Designing a nanobody against RsfS

An arginine on an exposed strand, with a tryptophan on a nearby helix, marks this site on ribosomal silencing factor RsfS from Chloroflexota. All structures and binding outcomes here are computer predictions, not measurements.

Target: MNFKGSIISIETARSVIDVASEGQASDIVLIDVSNVSDYCDHLIIMTADNNRQIDNLAKKIKEIMWVRGAPIRHIEGEPESGWVLLDQGNLVTHIFSEEKRSMYDLDELWNTGVALVRIQ

Starting nanobody: QVQLVESGGGLVQAGGSLRLSCAASGFTVRSYDTHWYRQAPGKEREWVAAIEKGSDDTHYADSVKGRFTISRDNAKNTVYLQMNSLKPEDTAVYYCNVPRNDGSGYTEDYWGQGTQVTVSS

Predicted structure:
Amino acid sequence: MNFKGSIISIETARSVIDVASEGQASDIVLIDVSNVSDYCDHLIIMTADNNRQIDNLAKKIKEIMWVRGAPIRHIEGEPESGWVLLDQGNLVTHIFSEEKRSMYDLDELWNTGVALVRIQ
Amino acid sequence: QVQLVESGGGLVQAGGSLRLSCAASGFTVRSYDTHWYRQAPGKEREWVAAIEKGSDDTHYADSVKGRFTISRDNAKNTVYLQMNSLKPEDTAVYYCNVPRNDGSGYTEDYWGQGTQVTVSS
């Protein structure tokens, strides 16, 4: 991606966070992991209260990712499992139940990254 | 052994059509998102189209919307790119891509070797 692609990626992350906040996701974090990862630059991690909210958040976030002209590479997981991953190359978004977030503990795994945004 | 093989490229006059094929072996295309990319000489590789696993929802770059159609034939384990109303700026090597991510870090994506499309004016 050239300079235009970088701007679109930042705008996409902002839109994802806005949707997550509007969808009442909690503990929303945007982390710059470019210093510790060769596969992506940024992670968004959030917590949803139940499987229905995971499903709703995933659908809305998927829609925004495609509308912003940034292709989604891969989607992994299922709302019923308590975890969904949306991979957009340089940006990867995780939606967790509280139980799965504690179990996987990605906040600790990526604690050497730079948190750019924290919401509740 | 996993392999993606593109075919169907060639030389065509502007306004013409071509259908590219991406034949997969070693895995089932229905189970993966599949993308087409292209790279013109001296340019960076550019995303063209995608078809989602499961739902078969399709997505296109603005430059090809209305002219290109991606599709999948699960029985033939093949993904297609139908290219209509071709323009000289569509000249590129076209690549089929299956990305992978299991949440623990990336595994290596699958890429084909590419097929050349040349559109003359």

Numbering is sequential along each chain. Changes are always in the binder, and each round modifies the parent, meaning the best design so far.

Round 1. N101->S + Y106->F, both in CDR3. N101 hydrogen-bonds to target D87, rests against L85 and bonds to H74 through its backbone; Y106 only grazes target Y39. Given these changes, the variant is expected to fall far short of the parent in binding. No reliable pose emerges. Serine may be too short to reach D87, though neither change is tested alone.

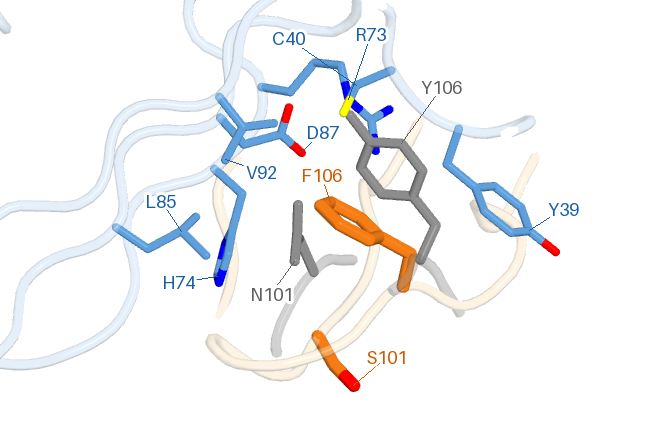
N101->S + Y106->F overlaid on the parent's pose near target Y39, H74, L85 and D87, with old side chains gray, new ones orange and target residues blue. Each close-up shows one of several predicted models, with close polar atoms joined by dashes; the discussion ignores those that don't recur across predictions.

Round 2. H35->K + H59->D + P99->T, one in each CDR. H35 hydrogen-bonds to the backbone of target I72 and R73, H59 bonds to and leans on target W66, and P99 lies against R73. The trio likely disfavors complex formation strongly. The binder has no dependable placement, and a lysine beside positively charged R73 is one plausible cause.

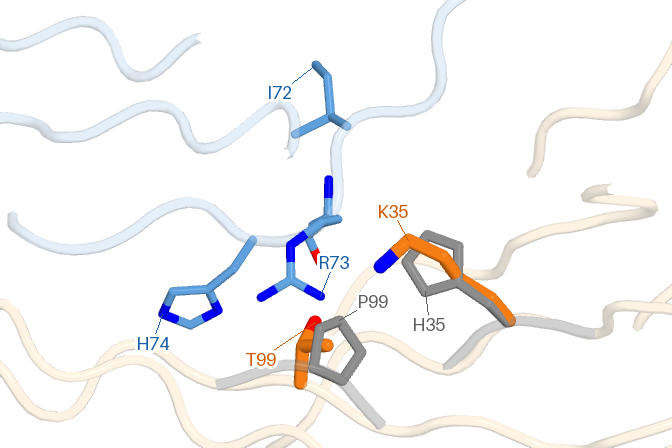
H35->K and P99->T overlaid on the parent's pose, by target I72, R73 and H74.

Round 3. A50->M + P99->W + N101->Y. A50 in CDR2 skims target W66, while P99 meets R73 and N101 bonds to D87. Modelled with the target, this variant is seemingly a much weaker binder. Its position is uncertain. All the replacements are larger, so crowding is possible, as is the cost of losing the asparagine's bond.

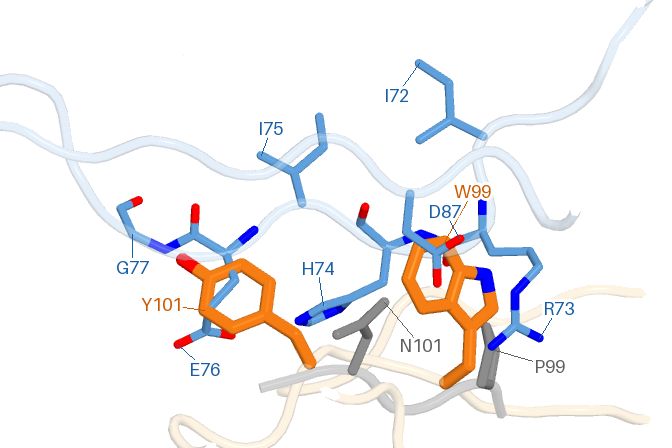
N101->Y and P99->W overlaid on the parent's pose, along target I72 to G77 and D87.

Round 4. G103->L + D109->S, in CDR3. G103 brushes target L85 and H94, and D109 forms a salt bridge with target R73. For predicted binding, this is likely a major setback. No convincing complex forms. Serine cannot balance the arginine's charge, and leucine may restrict a loop that needs glycine's flexibility.

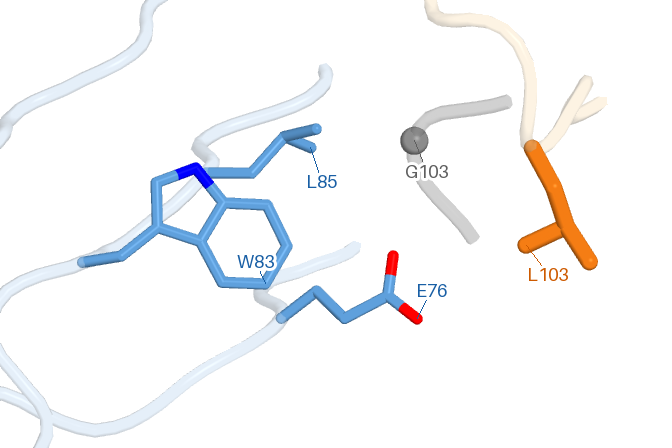
G103->L with target E76, W83 and L85.

Round 5. D33->W + K53->W + D109->Y. D33 in CDR1 hardly reaches target R73 to I75, K53 in CDR2 hydrogen-bonds to the I75 backbone, and D109 pairs with R73. The binder bearing these changes is predicted to stick far worse than the parent. Its pose is unresolved. Giving up the polar contacts at 53 and 109 could explain that, which leaves the tryptophan at 33 unjudged.

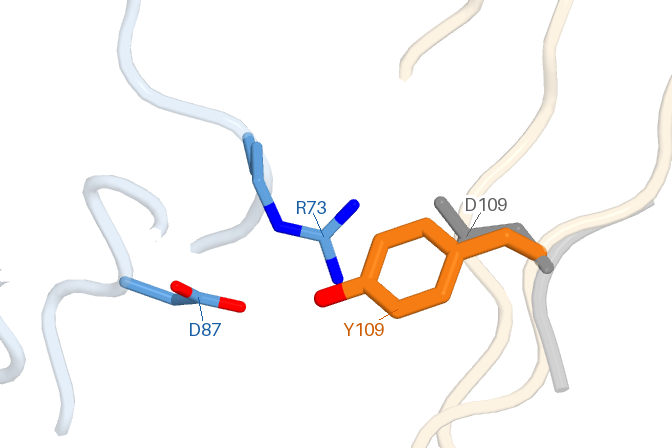
D109->Y overlaid on the parent's pose, with target R73 and D87.

Round 6. H35->R + R100->L + G103->R. H35 holds the target backbone at I72 and R73; in CDR3, R100 sits at the fringe of R73 and G103 at the fringe of L85 and H94. The variant is expected to bind far less well than the parent. It finds no trustworthy pose. As in round 2, a long cation at 35 may suit the neighborhood of R73 poorly.

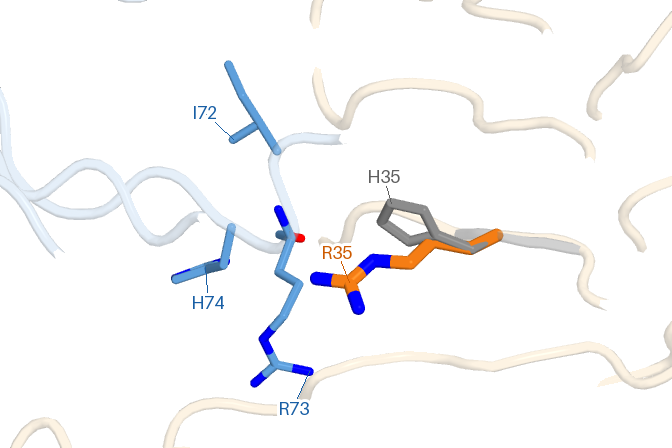
H35->R overlaid on the parent's pose, by target I72, R73 and H74.

Round 7. H59->F + Y106->R + D109->W. The old residues supply, respectively, a hydrogen bond to target W66, a faint touch on Y39 and the salt bridge to R73. Together the changes likely work heavily against complex formation. The modelled placement is unreliable. Every replacement of D109 has now fared badly, which suggests its charge matters, although other changes always accompany it.

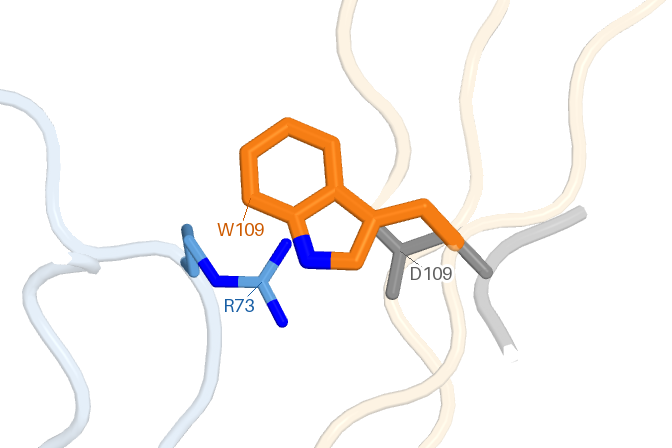
D109->W overlaid on the parent's pose, beside target R73.

Round 8. D33->F + H59->Y + P99->Y. D33 is only marginally in touch with the target strand, H59 bonds to W66, and P99 rests on R73. In the model, the variant is seemingly a stronger binder, and it becomes the parent. F33 lies across target R73, H74 and I75. Y99 covers R73 and H74, hydrogen-bonds to D87 and bonds to H74 through its backbone. Y59 still leans on W66 but has no hydrogen bond. Binder D57 and R100 gain salt bridges to target K62 and E76, respectively. Better coverage of the strand probably helps, but the credit is shared.

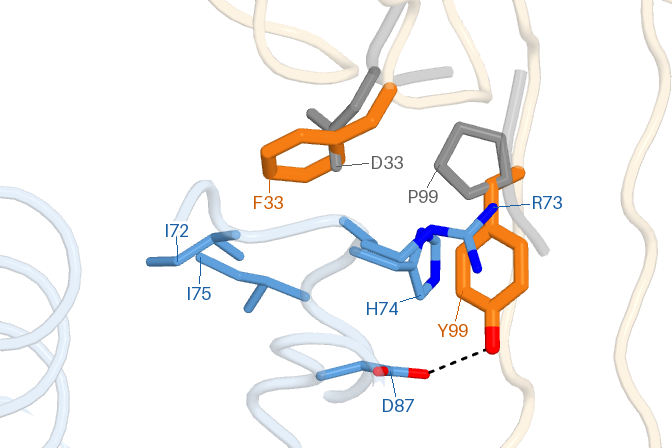
P99->Y and D33->F with target I72 to I75 and D87.

Round 9. R100->Y. The arginine now lies against target H74 and pairs with E76. This is likely a wash for binding, so the parent stays. Y100 keeps the H74 contact, while the E76 bridge and the one from binder D57 to target K62 disappear. Apparently these bridges are dispensable, or the ring makes up for them.

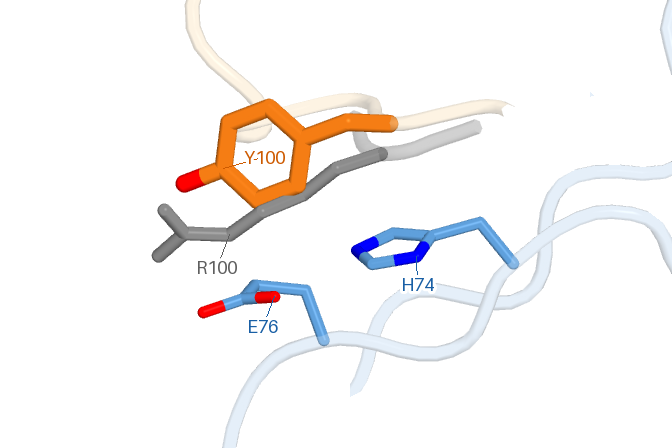
R100->Y with target H74 and E76.

Round 10. Y59->H restores the original CDR2 residue where tyrosine rests on target W66. This binder is predicted to stick better than the parent and replaces it. H59 both contacts and hydrogen-bonds to W66, and binder A50 settles against that tryptophan too. The smaller, polar ring probably fits more closely, so round 8 seems to have gained despite its change at 59.

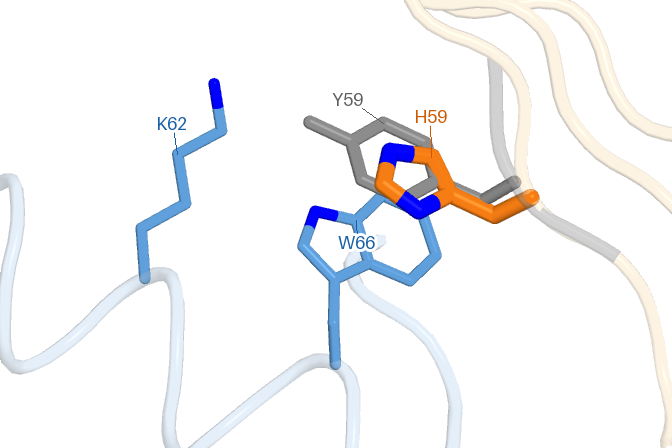
Y59->H with target K62 and W66.

Round 11. D102->T, in CDR3, where the aspartate scarcely reaches target E76 and W83. The variant is expected to roughly equal the parent in binding and is not kept. T102 is just as peripheral. Binder A50 loses its contact with target W66, N97 its hydrogen bond to R73, and N101 its backbone bond to H74, all at little apparent cost.

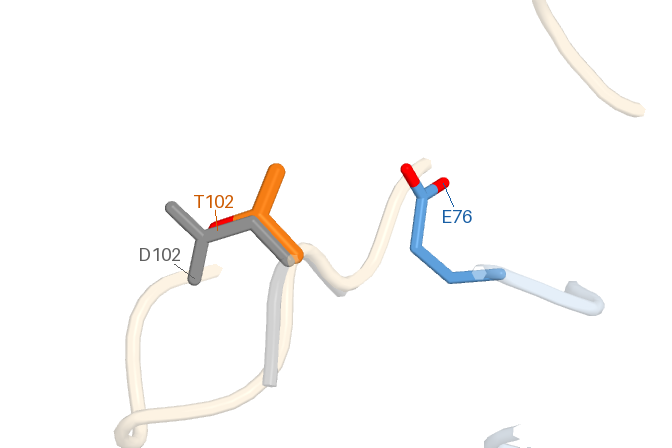
D102->T near target E76.

Round 12. F33->W + D102->E. In the current parent, F33 spans target W66 and I72 to I75, while D102 remains at the rim. The pair likely favors complex formation and is carried forward. W33 touches the same residues, E102 comes close to the like-charged target E76, and binder A50 leaves W66. The broader indole may fill the space between helix and strand better, but the contacts don't explain the gain and neither change is isolated.

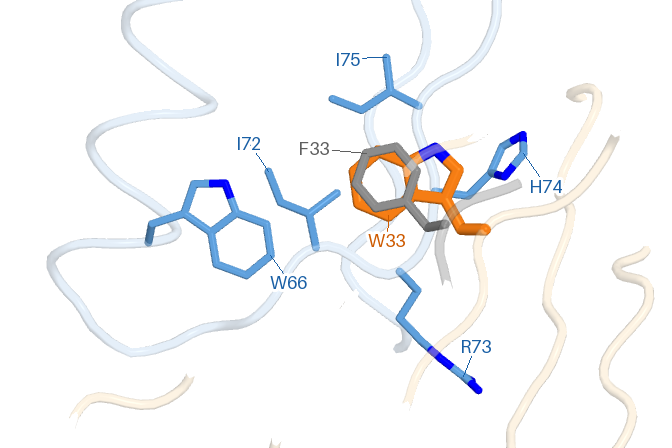
F33->W with target W66 and I72 to I75.

Round 13. N101->Y + G105->S. N101 now hydrogen-bonds to target Y39 and D87 and rests on L85; G105 just grazes Y39 and W110. The modelled variant is seemingly a far weaker binder and is dropped. Y101 keeps those neighbors and reaches V92, but loses the hydrogen bonds, and S105 makes no lasting contact. Binder Y99 gains a bond to target Y39, while N97 loses its bond to R73. Alongside rounds 1 and 3, this suggests that 101 needs asparagine's polar fit more than extra surface.

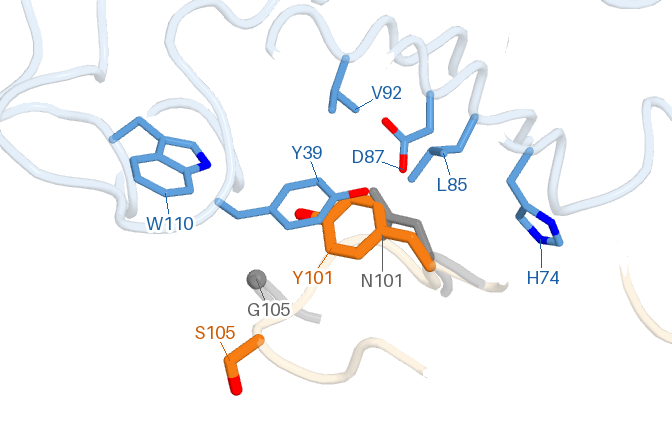
N101->Y + G105->S among target Y39, H74, L85, D87, V92 and W110.

Round 14. K53->R + N97->L + Y99->M. K53 now lies on target H74 and pairs with E76. In CDR3, N97 hydrogen-bonds to R73, and Y99 covers R73 and H74 while bonding to D87. This is likely a large step back for binding. No credible pose remains, perhaps because leucine and methionine cannot supply the side-chain hydrogen bonds they displace.

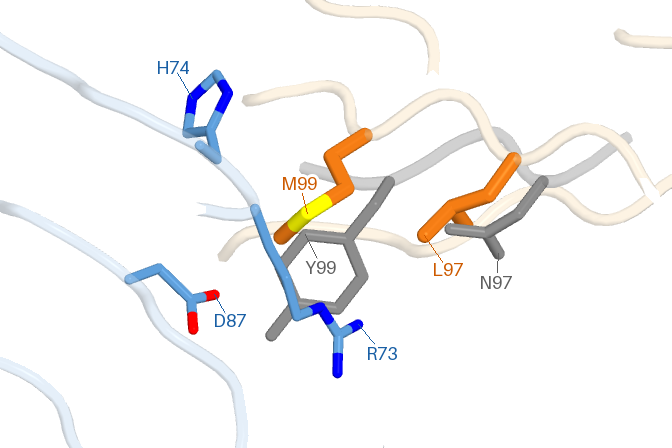
Y99->M and N97->L with target R73, H74 and D87.

Round 15. W33->E + E102->W + G105->W. W33 spans target W66 and the strand, E102 sits near E76, and G105 lightly meets Y39 and W110. This binder is predicted to stick far worse than the parent. Its placement is uncertain. Glutamate probably cannot replace the broad ring at 33, and the new tryptophans may also crowd CDR3.

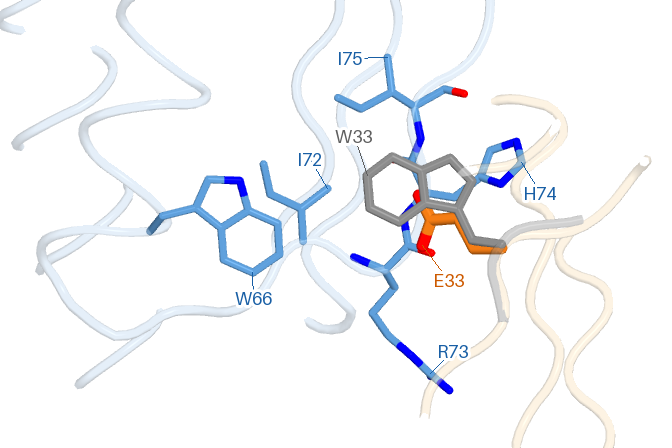
W33->E overlaid on the parent's pose, with target W66 and I72 to I75.

The best design is the one from round 12, carrying D33->W + P99->Y + D102->E relative to the start. It has a confidently modelled interface and is predicted to bind far better than the starting nanobody.

Final nanobody: QVQLVESGGGLVQAGGSLRLSCAASGFTVRSYWTHWYRQAPGKEREWVAAIEKGSDDTHYADSVKGRFTISRDNAKNTVYLQMNSLKPEDTAVYYCNVYRNEGSGYTEDYWGQGTQVTVSS

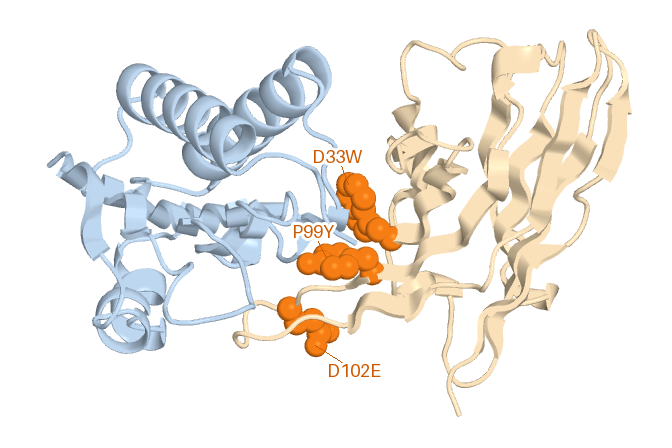
The final complex, with the target pale blue, the binder pale orange and side chains that differ from the start as orange spheres.

The predictions favor covering the target's I72 to I75 stretch with aromatic side chains: tryptophan at binder 33, which also reaches W66, and tyrosine at 99, which also bonds to D87. Around target R73 they favor keeping H35, N97 and the acidic D109. Binder N101 suits the polar patch at target Y39 and D87. On the helix, binder W47 and H59 rest on W66, with histidine preferred to tyrosine at 59, and E52 pairs with target K62. Binder 100 and 102 look more tolerant.

The predictions argue against long cations at 35, acids at 33, losing the charge at 109, trading away the hydrogen bonds at 99 and 101, and adding bulk at glycines 103 and 105. These warnings come from combined changes, so each is less certain than the single-change result at 59.